Antibody edits against a DUF2383 domain-containing protein

A helical arginine, met by both antibody chains, marked the site on the target, a DUF2383 domain-containing protein from Sporocytophaga. All structures and outcomes described here were computed predictions, not laboratory measurements.

Target sequence: MKNKAVNSVNALNEILSSRQEAYRKAFSLTLARPVHELMHNHFRKSLILKEELNKIQGSTNIEDRFEISFSKNIWSDLGSAIENGGINKEQTVFDAFVQAEEGTIEDIAEIIENSPDADENSKAVLLRIKKEVSDDLKEIKSLWISE

Starting antibody Fv: VH: QVQLPESGPRLVKPSETLSLTCSVSGESVTTDDYIWTWIRQHPGKGLEWIGNIHFNGTTSYSPSLKTRLTISIDTSKNQFYLRLNSATAADTAVYYCARVDLIFDDDPNFQLARAVWGQGTTVTVSS VL: DIVMTQSPLSLPVTPGEPASISCRSSQSLLYSSGNNYLDWYLQKPGQSPQLLIYLASNRLSGVPDRFSGSGSGTYFTLKISRVEAEDVGVYYCMQDFQQRITFGQGTKVEIK

Numbering runs sequentially along each chain. That arginine, target R33, initially lay against heavy-chain L112 and light-chain Y37 and D96. A script chose the edits, applying each set to the current lead, the best design so far.

The first mutant changed light-chain Y to F at position 37 and Q to L at position 99, and the modelled interaction got weaker. Y37 had hydrogen-bonded to target E37, and Q99 to target T30. Neither replacement has a polar side chain, a plausible cost, although no reliable pose emerged to confirm it.

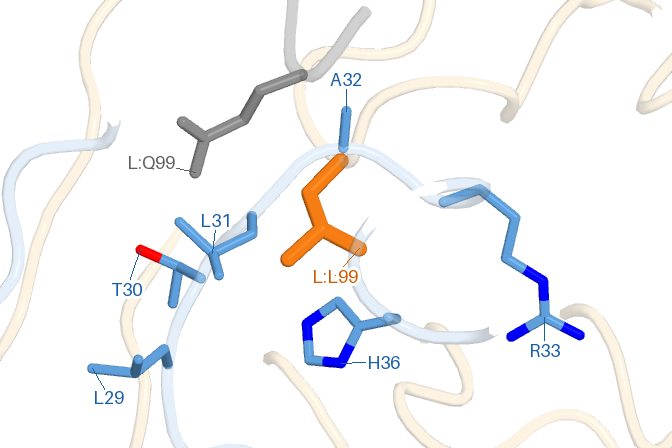
Light-chain Q (gray) to L (orange) at position 99 is overlaid on the earlier pose, with target T30, L31 and neighbours in blue. Only one of the repeated predictions is pictured each time, with dashes for its possible hydrogen bonds; the discussion ignores those that don't recur across predictions.

With heavy-chain D to Y at position 105 and light-chain Q to T at position 99, the antibody was expected to be a weaker binder. D105 had only grazed target R44. Threonine is polar but may be too short to reach target T30 as glutamine did; the mutant's placement was too uncertain to tell.

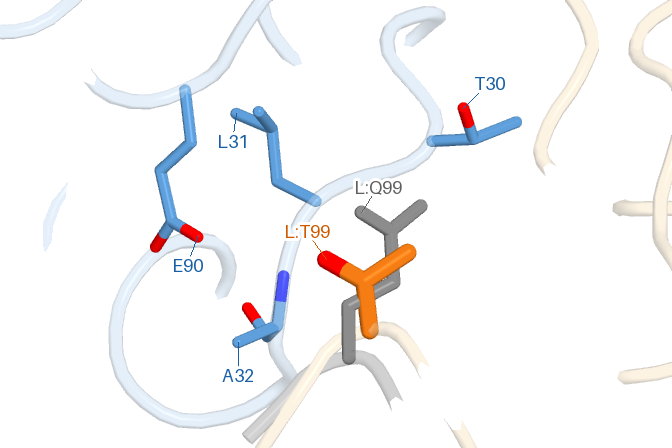
Light-chain Q to T at position 99 appears beside target T30, L31, A32 and E90.

Heavy-chain I to L at position 35 and D to S at position 106 weakened the modelled interaction. I35 had rested against target T30, while D106 scarcely met target R44. Leucine's different branching may have spoiled the fit, but the new contacts could not be assigned.

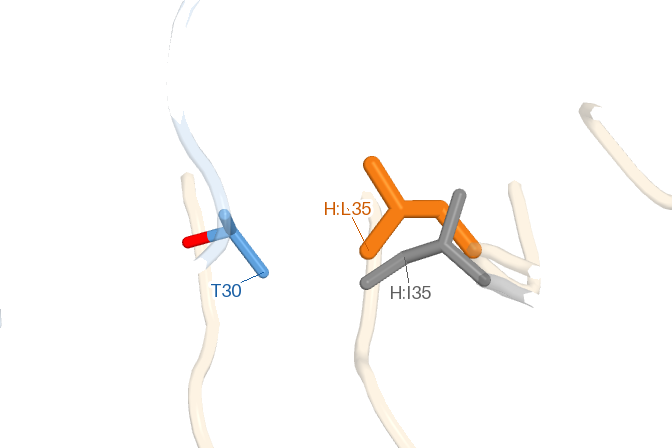
Heavy-chain I to L at position 35 is overlaid on the earlier pose near target T30.

Heavy-chain H to N at position 54 and light-chain Y to F at position 31 strengthened the modelled interaction, and both entered the current lead. N54 only brushed target S28, against which histidine had packed. F31 kept the contacts with target P34 and L143 but lost the hydrogen bond to E139, and light-chain Q99 lost its bond to the target T30 backbone. A plain ring apparently sufficed for that nonpolar patch, though these losses do not explain the gain.

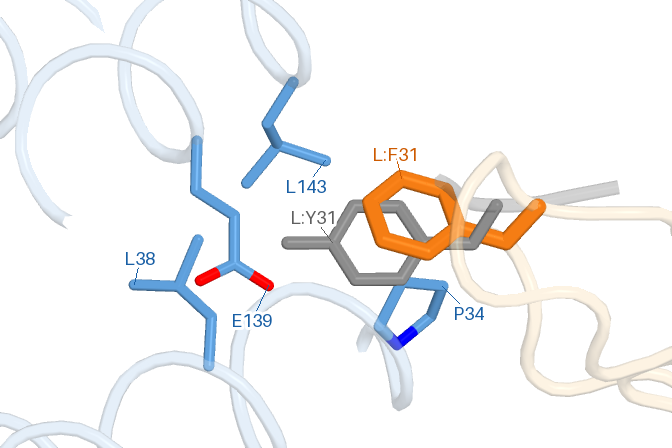
Light-chain Y to F at position 31 is shown with target P34, L38, E139 and L143.

Changing heavy-chain I to D at position 103 and D to E at position 106 gave a stronger predicted binder, which became the current lead. In this CDR-H3 loop, I103 had lain against target R24, whereas D103 barely reached F27. Position 106, previously without steady contact, gained a backbone hydrogen bond to target R44. Heavy-chain N54, V100 and F104 also gained packing on target S28, L31 and R24, respectively, so the benefit may have been indirect.

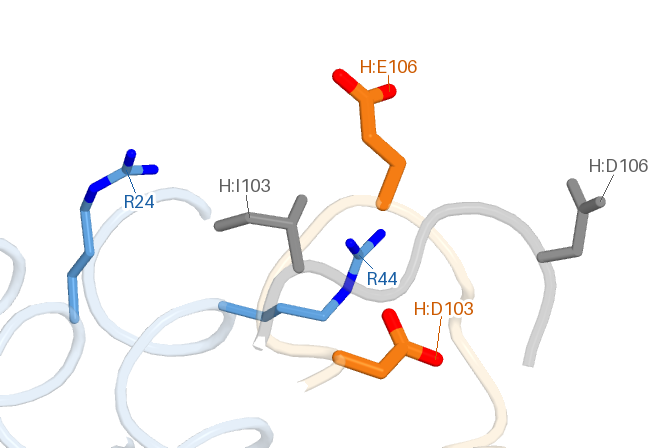
Heavy-chain I to D at position 103 and D to E at position 106 appear with target R24 and R44.

After heavy-chain L to P at position 102 and F to D at position 110, the modelled interaction got weaker. L102 had covered target F27 and S28; proline met H36 instead, while D110 lost the ring's contact with H36. The pose shifted and other contacts with target S28 and L31 disappeared, perhaps because proline constrained the loop.

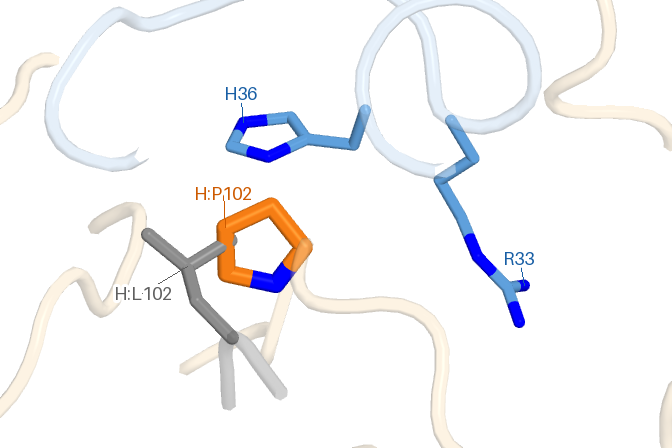
Heavy-chain L to P at position 102 is shown near target R33 and H36, with the old binder overlaid on the new pose.

A mutant pairing heavy-chain E to Y at position 106 with light-chain Y to F at position 37 was expected to be a far weaker binder. Y106 lost the backbone bond to target R44. F37 still lay against target R33 and P34 but lacked the hydroxyl that had bonded to E37. The pose moved, and heavy-chain W49 parted from target L31.

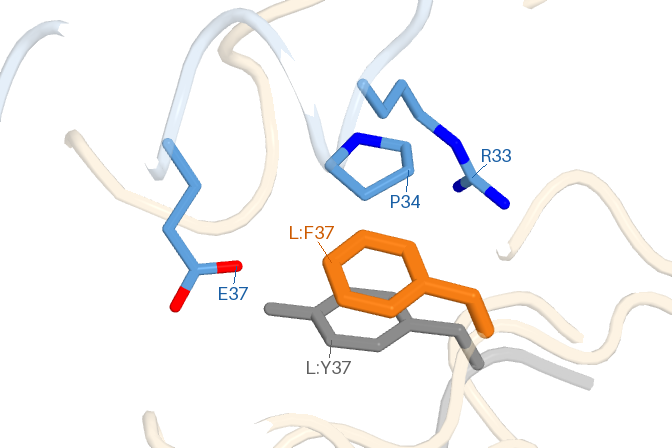
Light-chain Y to F at position 37 appears with target R33, P34 and E37, with the old binder overlaid on the new pose.

Heavy-chain N to Q at position 56 and D to W at position 107 made the modelled interaction stronger, and the current lead took up both. Q56 kept contact with target E83 but gave up hydrogen bonds to the I82 and E83 backbones. Where D107 had made a backbone bond to target H40, W107 spread across F27, R33, H36, E37 and H40. Burying its broad ring probably outweighed the lost bonds, including those of heavy-chain D105 and E106, although neither edit was tested alone.

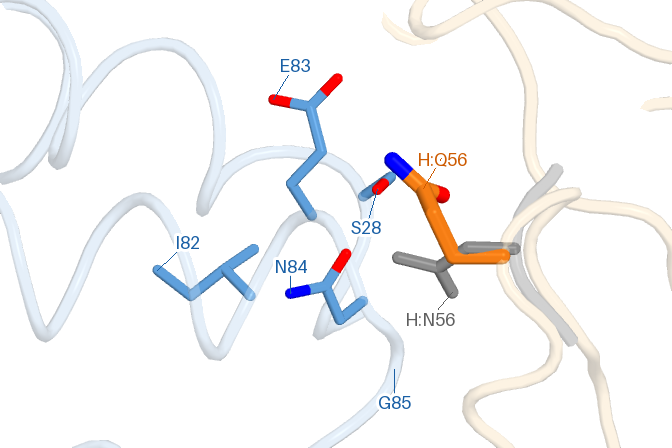
Heavy-chain N to Q at position 56 is shown beside target S28 and I82 through G85.

With heavy-chain W to R at position 107 and light-chain Y to F at position 37, the modelled interaction became much weaker. R107 offered only a backbone bond to target R44 in place of tryptophan's packing, and F37 again lost the hydrogen bond to target E37. A salt bridge gained between heavy-chain D32 and target R24 evidently could not compensate.

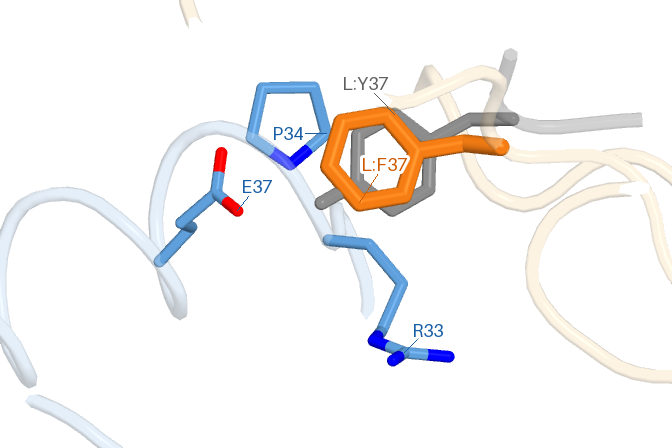
Light-chain Y to F at position 37 is drawn against target R33, P34 and E37.

Heavy-chain W to L at position 107 and light-chain F to V at position 97 produced a much weaker predicted binder. L107 found no steady contact, and V97 only skimmed target A32 and P34, where phenylalanine had packed against P34. The pose shifted, suggesting that hydrophobic character without the rings' reach was insufficient.

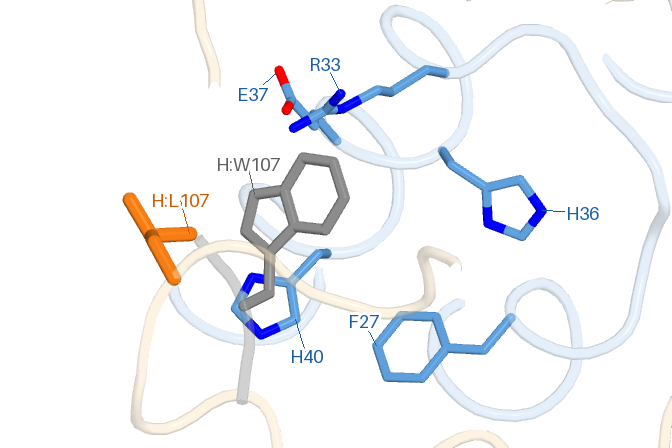
Heavy-chain W to L at position 107 appears among target F27, R33, H36, E37 and H40.

Changing heavy-chain F to E at position 104 and light-chain Q to F at position 99 greatly weakened the modelled interaction. F104 had nestled among target R24, F27, H40 and F43, while Q99 had bonded to T30 and the L31 backbone. No dependable pose resulted, but a charge in an aromatic patch and a ring replacing an amide were both plausible liabilities.

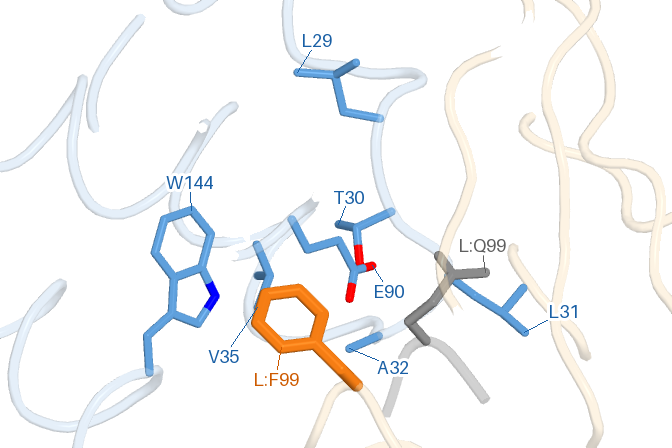
Light-chain Q to F at position 99 is shown with target residues including T30, L31 and W144.

Light-chain F to T at position 31 and Y to W at position 37 yielded an antibody expected to be a weaker binder. Both new residues hydrogen-bonded to target E37, but position 31 lost target L143 and position 37 lost P34. Heavy-chain packing on target L31 also receded, so added polar contacts seemed a poor exchange for nonpolar fit.

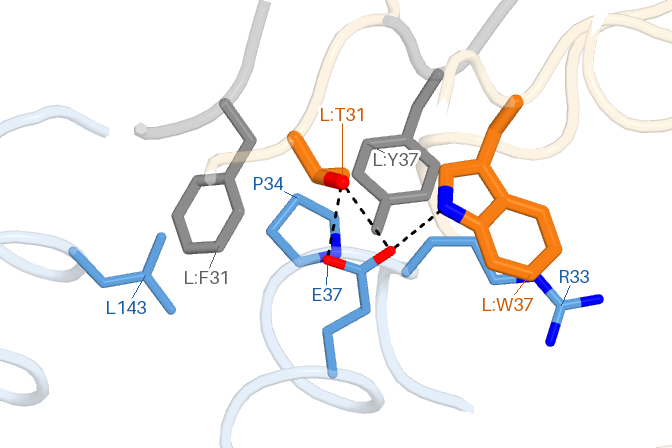
Light-chain F to T at position 31 and Y to W at position 37 appear with target R33, P34, E37 and L143.

Following light-chain S to K at position 33 and Q to F at position 98, the modelled interaction was far weaker. S33 had hydrogen-bonded to target E37, and Q98 had hardly touched A32. The bulkier replacements may have crowded the interface, though no trustworthy pose showed this.

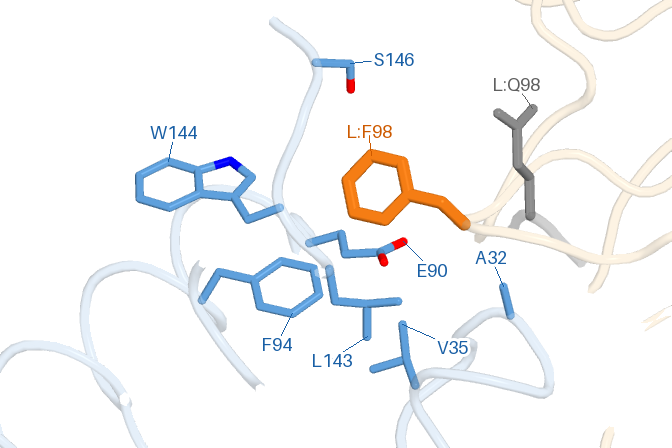
Light-chain Q to F at position 98 is drawn near target residues including A32, V35 and W144.

Heavy-chain F to Y at position 110 and light-chain D to Y at position 96 gave a weaker predicted binder. Both positions had packed against target R33. Y110 now barely reached it, while Y96 kept its packing but lost the backbone-to-backbone hydrogen bond, suggesting little room for larger side chains there.

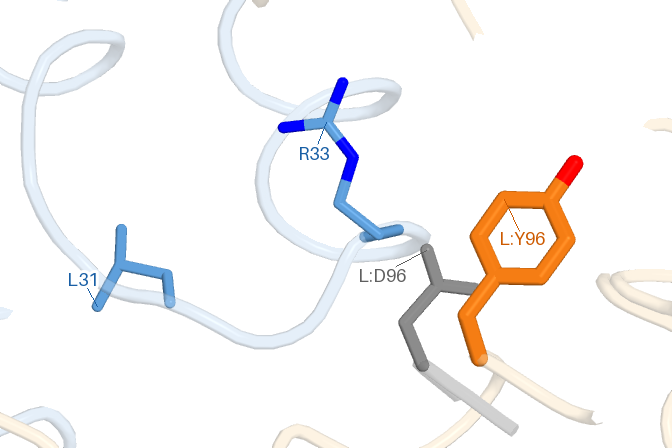
Light-chain D to Y at position 96 is shown with target L31 and R33.

The best design overall was the eighth mutant, carrying heavy-chain N54, Q56, D103, E106 and W107 and light-chain F31. It was expected to be a far stronger binder than the start, with moderate confidence in its predicted interface.

Final antibody Fv: VH: QVQLPESGPRLVKPSETLSLTCSVSGESVTTDDYIWTWIRQHPGKGLEWIGNINFQGTTSYSPSLKTRLTISIDTSKNQFYLRLNSATAADTAVYYCARVDLDFDEWPNFQLARAVWGQGTTVTVSS VL: DIVMTQSPLSLPVTPGEPASISCRSSQSLLFSSGNNYLDWYLQKPGQSPQLLIYLASNRLSGVPDRFSGSGSGTYFTLKISRVEAEDVGVYYCMQDFQQRITFGQGTKVEIK

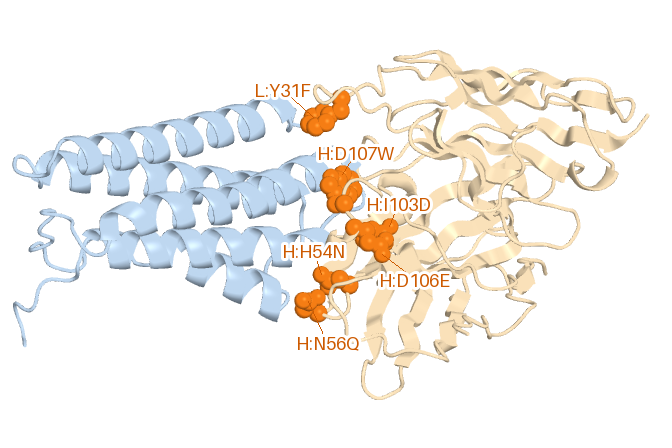
The final complex shows the target in pale blue and the binder in pale orange, with altered side chains as orange spheres.

Because edits came in pairs, preferences at single positions remain inferences. The predictions favored large aromatics at heavy-chain 104 and 107 over target F27 and H40, supported by nonpolar heavy-chain I35 and L102 near target S28. In the light chain, they favored phenylalanines at 31 and 97 against target P34, small polar S33 and hydroxyl-bearing Y37 toward E37, compact D96 beside R33, and Q99 bonding to T30 and L31. They argued against shrinking or charging those rings, removing the Y37 hydroxyl, replacing Q99, placing proline at heavy-chain 102, or enlarging heavy-chain F110 and light-chain D96.